Scientist: The target is bacterial aspartate 1-decarboxylase: MYRTMMKSKIHRATVTQADLHYVGSLTIDADLMDSADLLPGERVDIVDIDNGARLSTYVIEGPRNSGVIGINGAAARLISPGDLVIVIAYAMVTDEDAAKLEPRVVFVDGENRVAGLGSDPAGVPAGSELRRGDVADG

The starting nanobody, numbered sequentially along its chain, is: EVQLVESGGGLVQPGGSLRLSCAASGYTISNSMMGWYRQAPGKGREFVAAITSSGSTAYADSVKGRFTISRDNSKNTVYLQMNSLRAEDTAVYYCAAQPNGASLRNYWGQGTQVTVSS

Backbone model:
Amino acid sequence: MYRTMMKSKIHRATVTQADLHYVGSLTIDADLMDSADLLPGERVDIVDIDNGARLSTYVIEGPRNSGVIGINGAAARLISPGDLVIVIAYAMVTDEDAAKLEPRVVFVDGENRVAGLGSDPAGVPAGSELRRGDVADG
Amino acid sequence: EVQLVESGGGLVQPGGSLRLSCAASGYTISNSMMGWYRQAPGKGREFVAAITSSGSTAYADSVKGRFTISRDNSKNTVYLQMNSLRAEDTAVYYCAAQPNGASLRNYWGQGTQVTVSS
């Protein structure tokens, strides 16, 4: 049996541009795609933290070292430049492999540069207000 | 069995340099994102640097300009060059491997101690 599992995500990236009249897609800085293990054409979900919108699209490469997160097409009515988003990629894996899967979590700064990489499911970005769920206070 | 073994830690004076190595066995790093993390006493583990399989690098703000991550796939080894060391860099440094694709867990070394003091 196969399960759809989160493979990677880009956590709290800042949308840099939105173009209502372009073909529906998500433009991502190619260095950031490499860090998140994303290939051109790969299906992703986008969750807008500022308004709760969620949609699916596919990724296209943007210029390296640009920090670009571009919302293209009708999604531009829901997601605006300056919004914080989570970009989530999924994979179909067997039940057996699903138990072993550790997703890649990419944390970025305000310029969409990698500022942290999560290999710990309970991990939080440095300086984050989020708390780790696995650490006892004391 | 997959093992990541860090080496090159030690005691160094402020302003000094160290080069950490992480040798992998039972696992080929060429298709992985490799990273360095550190944990100071009483603190959580924090990101230091990463290098993708394509060679793109990322650094925590606290180490930018002082630390350089590199990889040598032919030696199955990743490095962290640490220059201009400061007391706040004192920590146990861990190597991590995050395989590309969907089927493999992440791997961690046991750590190497770096102590910066006069």

Colleague: All structures here, and whether each change strengthens or weakens binding, come from computation with no measurement to confirm them.

Scientist: What happens to the binder with p.Ala50Gly and p.Ser56Arg in CDR2, plus p.Ser103Gly in CDR3?

Colleague: This mutant is predicted to be very harmful. Ser56 hydrogen-bonds to target Asp31, while Ala50 and Ser103 only graze target Leu117 and Leu101, respectively. The mutant cannot be placed reliably. The glycines may loosen the loops, but no single replacement can be blamed.

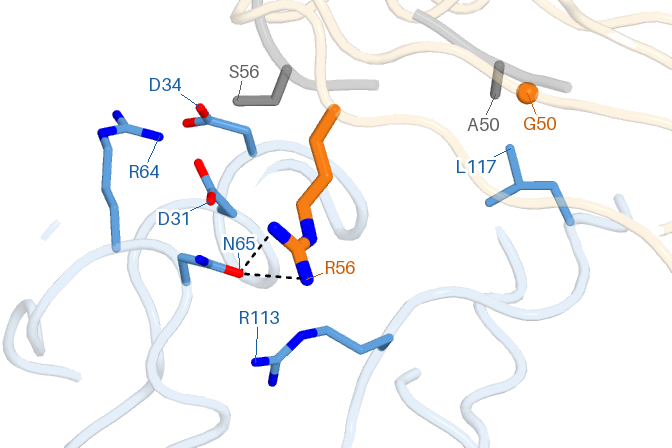
Binder p.Ser56Arg and p.Ala50Gly are shown with target Asp31, Arg64 and Leu117, with old side chains gray, new ones orange and target residues blue. Throughout, dashed lines are the polar contacts of just the one model drawn; the text counts only contacts that most of the models share.

Scientist: And p.Gly101Ala in CDR3?

Colleague: It is expected to reduce affinity. Alanine keeps the backbone hydrogen bond to target Asp37, and binder Leu104 gains packing on target Leu101, but binder Asn100 loses its hydrogen bond to target Arg104. The added methyl may shift the loop.

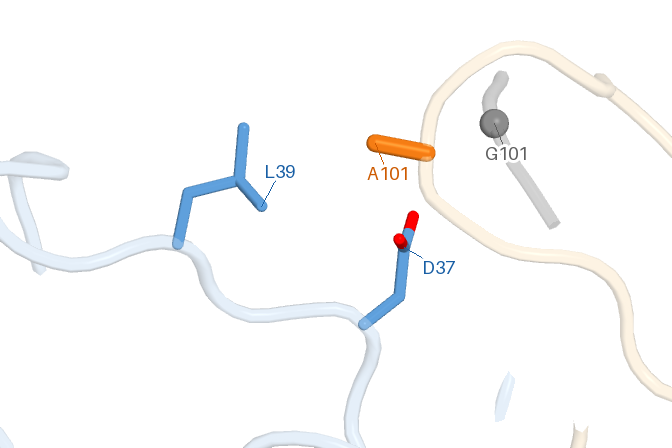
Binder p.Gly101Ala is shown with target Asp37 and Leu39.

Scientist: How does p.Met33Tyr in CDR1 fare?

Colleague: A large loss of affinity is expected. Met33 rests against target Ser35, Arg104 and Leu117, and with tyrosine the binding arrangement is uncertain. A rigid ring may not fit where a flexible methionine does.

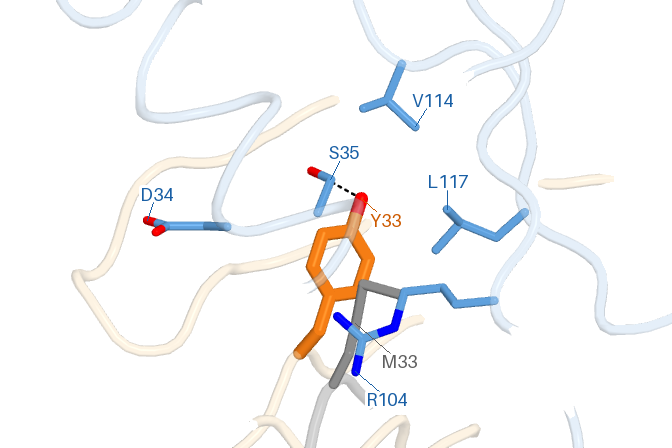
Binder p.Met33Tyr is shown with target Ser35, Arg104 and Leu117.

Scientist: What about p.Pro99Asp in CDR3?

Colleague: That is predicted to be harmful. The Pro99 backbone hydrogen-bonds to target Arg104, and no dependable complex emerges with aspartate. Although an acid could pair with arginine, proline's restraint on the backbone may matter more.

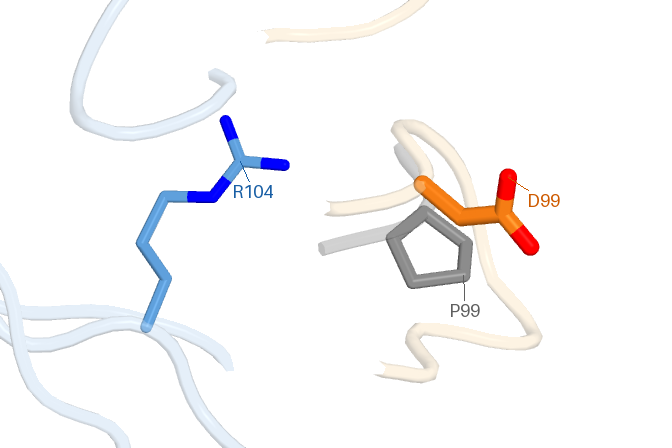
Binder p.Pro99Asp is shown with target Arg104.

Scientist: Suppose p.Met33Leu is combined with p.Gly101Arg?

Colleague: The pair is expected to reduce affinity. With no trustworthy placement, the fate of the packing at binder position 33 and the bond to target Asp37 is unclear. Leucine's branching or arginine's bulk could be responsible.

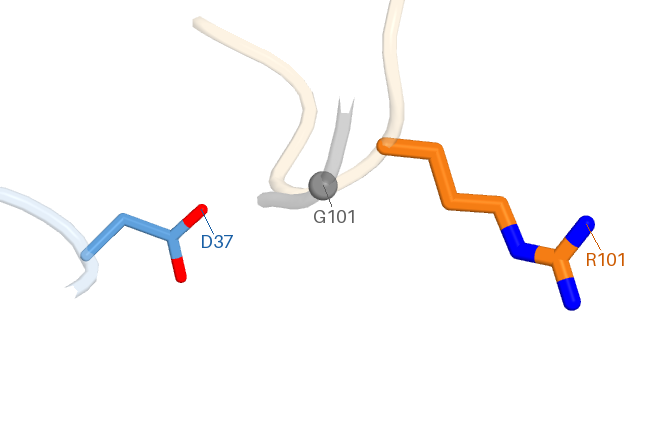
Binder p.Gly101Arg, laid onto the earlier design's pose, is shown with target Asp37.

Scientist: And p.Gly101Glu with p.Arg105Lys, both in CDR3?

Colleague: Together they are predicted to be very harmful. Gly101 bonds to target Asp37 and Arg105 lies against target Glu102, but the mutant's position is unresolved. Glutamate beside Asp37 could bring repulsion, though this pair cannot establish that.

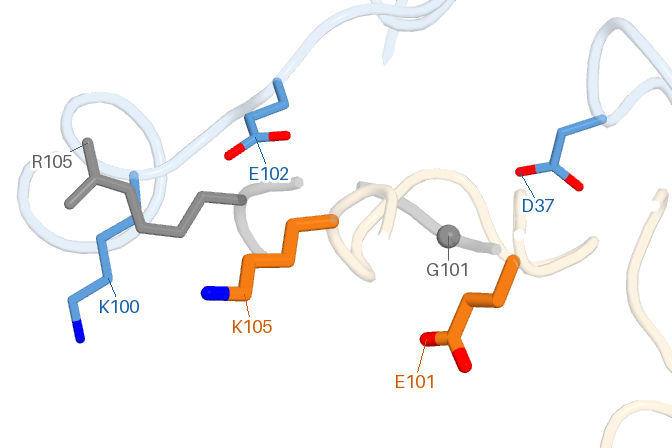
Binder p.Gly101Glu and p.Arg105Lys are shown with target Asp37, Lys100 and Glu102.

Scientist: What does p.Arg105Lys do alone?

Colleague: It is predicted to be harmless, with no clear gain. Lysine retains the positive charge but only brushes target Glu102, and binder Asn106 loses its backbone bond to that residue. This points to Glu101 as the likelier problem in the previous mutant. The starting design remains the running best.

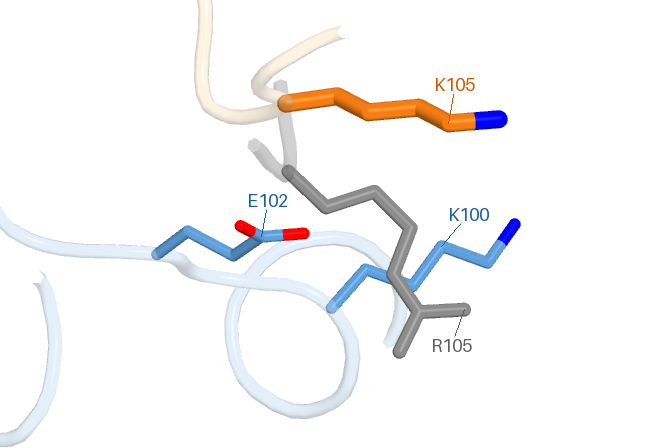
Binder p.Arg105Lys is shown with target Lys100 and Glu102.

Scientist: What about p.Ser56Met in CDR2?

Colleague: Affinity is expected to stay about the same. Methionine gives up serine's hydrogen bond to target Asp31 but packs against both Asp31 and Val114. Binder Ser54 gains a hydrogen bond to target Arg64, while binder Asn106 loses its backbone bond to target Glu102. These changes may cancel, and the replacement is not kept.

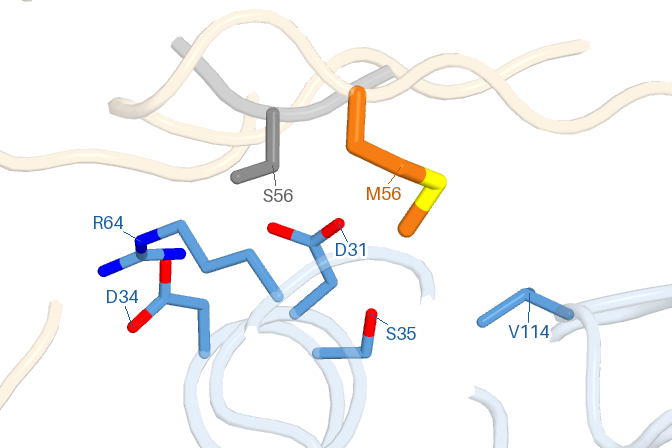
Binder p.Ser56Met is shown with target Asp31, Arg64 and Val114.

Scientist: How about p.Thr52Arg and p.Ser54Ile in CDR2, with p.Gly101Pro?

Colleague: This combination is expected to reduce affinity sharply. Thr52 packs against target Asp34, Ser54 hydrogen-bonds to it, and Gly101 bonds to target Asp37. The mutant has no convincing fit. Isoleucine lacks serine's hydroxyl, proline lacks a backbone NH, and arginine is bulky, so any of them could contribute.

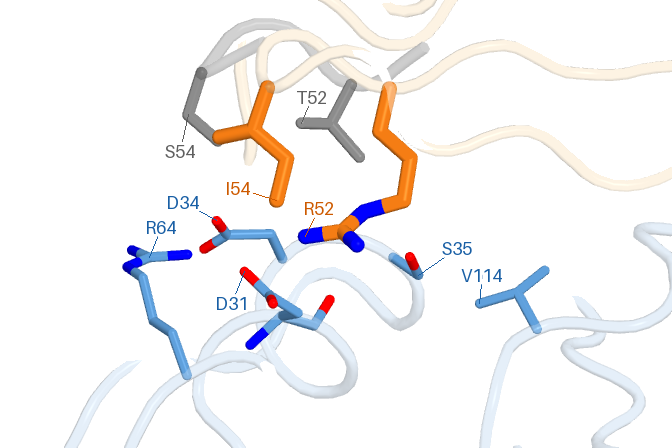
Binder p.Thr52Arg and p.Ser54Ile are shown with target Asp31, Asp34 and Arg64.

Scientist: And p.Gln98Leu in CDR3?

Colleague: It is predicted to be helpful, and becomes the running best. Both residues hydrogen-bond to target Arg104 through the backbone, so the contacts do not explain the gain. A nonpolar side chain may be better suited to the area near target Leu117.

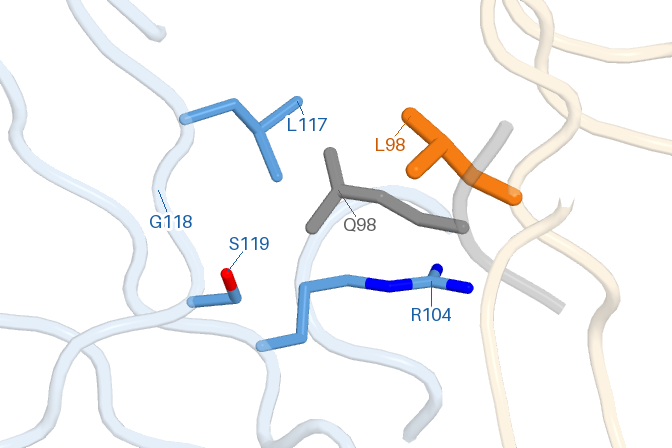
Binder p.Gln98Leu is shown with target Arg104 and Leu117.

Scientist: With Leu98 in place, what does p.Asn106Val in CDR3 do?

Colleague: It is expected to reduce affinity. In this background Asn106 only skims target Glu102 and Ser119, and valine skims just Glu102. Binder Thr52 and Ser54 gain contacts with target Asp31, but binder Leu98 and Asn100 lose their hydrogen bonds to target Arg104, with Leu98 packing against it instead. A salt bridge from binder Lys64 to target Asp109 also goes, suggesting a wider shift.

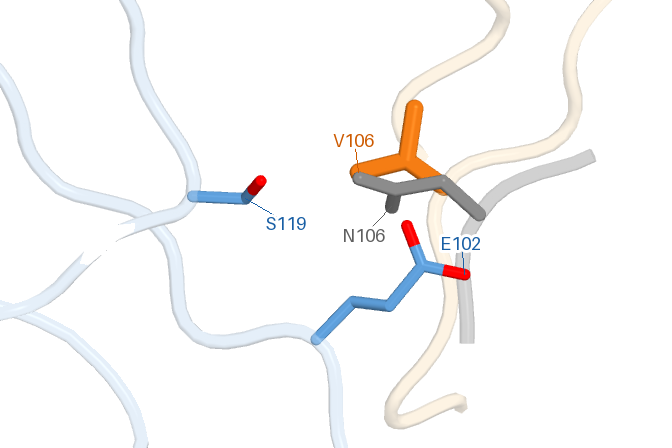
Binder p.Asn106Val is shown with target Glu102 and Ser119.

Scientist: What about p.Gly101Ala on the Leu98 background?

Colleague: Here it is predicted to be helpful, giving a new running best. Alanine makes only faint contact with target Asp37 in place of glycine's backbone bond, and binder Leu98 and Asn100 lose their bonds to target Arg104. In exchange, binder Met33 packs on target Arg104, binder Leu98 on target Leu117, and binder Pro99 on target Glu102. The same replacement was unfavorable alongside Gln98, so its benefit seems to depend on Leu98, perhaps through this repacking.

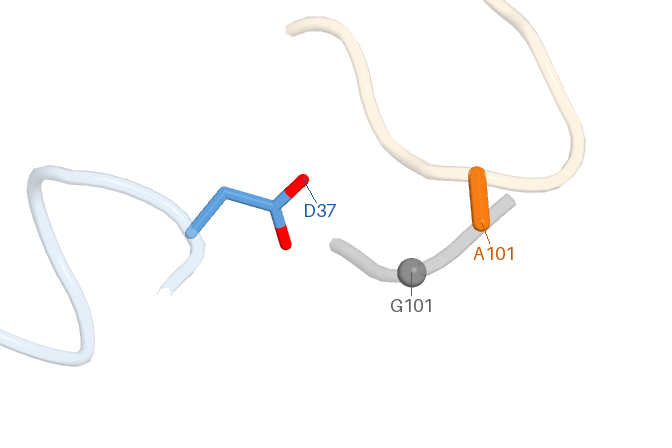
Binder p.Gly101Ala is shown with target Asp37.

Scientist: What follows from adding p.Ser56Lys in CDR2, with p.Asn100Lys and p.Ala102Pro in CDR3?

Colleague: The trio is expected to enhance affinity and is carried forward. Lys56 replaces serine's hydrogen bond to target Asp31 with a salt bridge and also hydrogen-bonds to target Asn65. Binder Lys100 packs against target Asp37, which asparagine hardly reached. Binder position 102 has no lasting contact either way.

The backbone bonds from binder Leu98 and Ala101 to target Arg104 and Asp37 return, and binder Leu104 gains packing on target Lys100. Binder Thr52 and Ser54 loosen from target Asp34, as does binder Leu98 from target Leu117. Positive charges plausibly suit this acidic surface, but the credit belongs to the group.

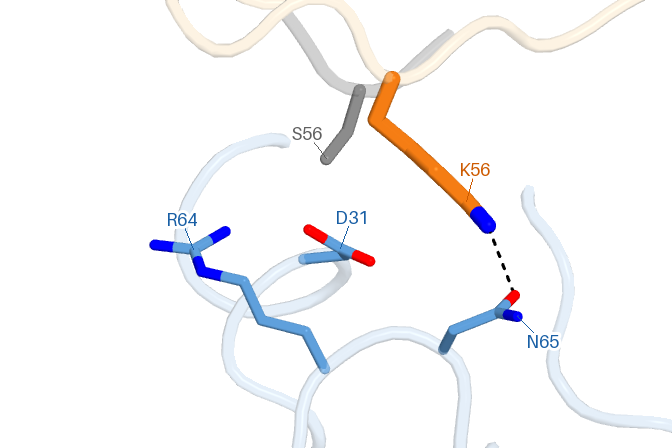
Binder p.Ser56Lys is shown with target Asp31, Arg64 and Asn65.

Scientist: And p.Leu104His in CDR3?

Colleague: It is predicted to be very harmful. Binder Leu104 nestles against target Asp97, Lys100 and Leu101. Histidine keeps the backbone pairing with target Glu102, but of that packing only Leu101 remains. Binder Asn106 gains contact with Glu102, apparently too little to compensate. A flat, polar ring probably fills the site less well than leucine.

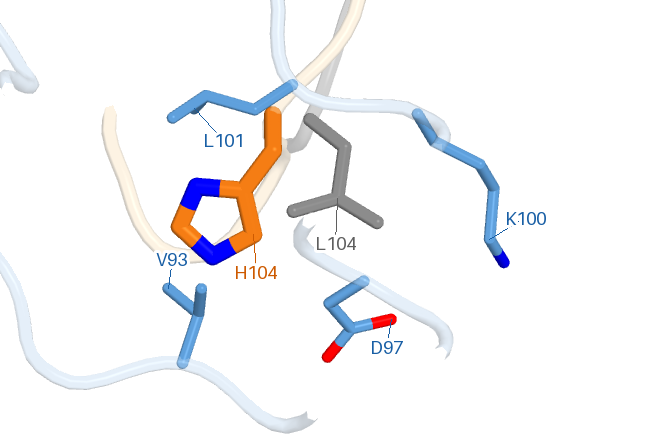
Binder p.Leu104His is shown with target Asp97, Lys100 and Leu101.

Scientist: How do p.Ser54Gln and p.Thr57Pro in CDR2 fare?

Colleague: They are expected to enhance affinity, and both join the running best. Serine and glutamine alike only graze target Asp34 and Arg64, and binder position 57 has no steady contact before or after. The contacts leave the gain unexplained, though proline might stiffen the loop.

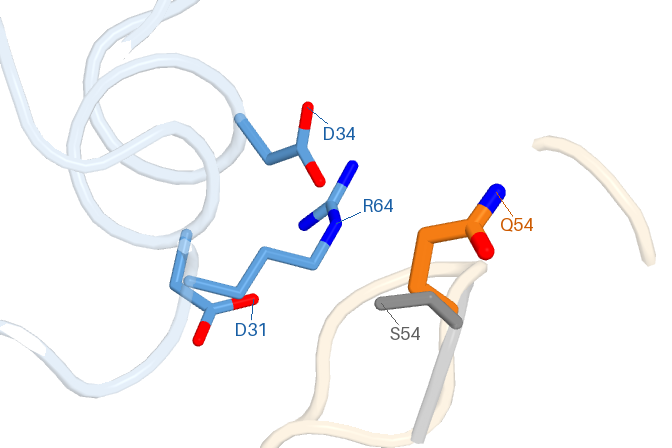
Binder p.Ser54Gln is shown with target Asp31, Asp34 and Arg64.

Scientist: What about p.Leu98Gly in CDR3?

Colleague: A steep drop in affinity is expected. Leu98 bonds to target Arg104 through its backbone, which glycine could also do in principle, yet no credible binding arrangement is found. The side chain may support the loop's shape.

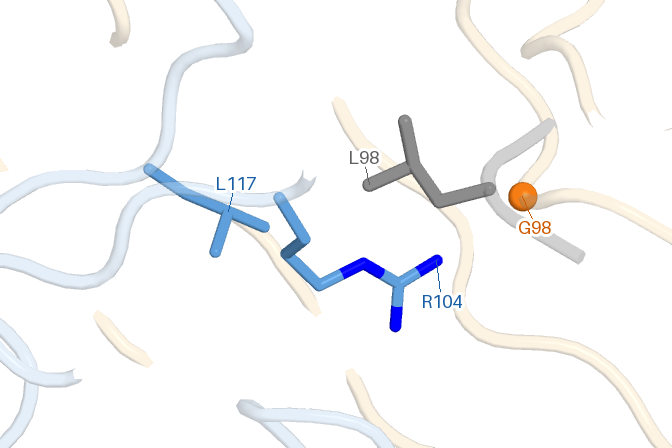
Binder p.Leu98Gly, laid onto the earlier design's pose, is shown with target Arg104 and Leu117.

Scientist: Which design is best overall?

Colleague: The one carrying p.Ser54Gln, p.Ser56Lys, p.Thr57Pro, p.Gln98Leu, p.Asn100Lys, p.Gly101Ala and p.Ala102Pro. It is predicted to bind far better than the start, with a confidently modelled interface.

Its sequence is: EVQLVESGGGLVQPGGSLRLSCAASGYTISNSMMGWYRQAPGKGREFVAAITSQGKPAYADSVKGRFTISRDNSKNTVYLQMNSLRAEDTAVYYCAALPKAPSLRNYWGQGTQVTVSS

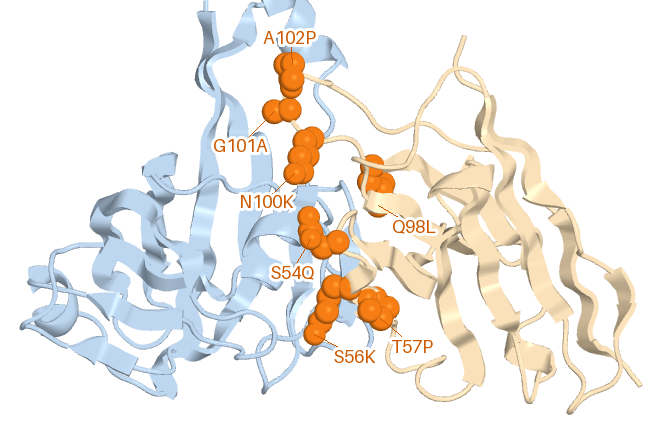
The final complex is shown with the target pale blue, the binder pale orange, and side chains that differ from the start as orange spheres.

Scientist: So what does this target want from a binder?

Colleague: The predictions favor nonpolar packing around target Val114 to Leu117, supplied by binder Met33, Phe47 and Ala58, with binder Tyr37 hydrogen-bonding to the Leu117 backbone. In CDR3 they favor Leu98 and Pro99 presenting their backbones to target Arg104, a small residue at 101 by target Asp37, and leucine at 104 against target Asp97, Lys100 and Leu101. Binder Arg105 and Asn106 engage target Glu102, and lysine is tolerated at 105.

Binder lysines at 56 and 100, facing target Asp31 and Asp37, are favored as a set with Pro102, as is Gln54 with Pro57. Binder Thr52 stays against target Asp34.

The predictions disfavor tyrosine at binder position 33, glycine at 98, aspartate at 99, histidine at 104 and valine at 106. Every mutant with a charged residue or proline at 101 also fares worse, though always alongside other replacements, and even alanine is favored there only once Leu98 is present.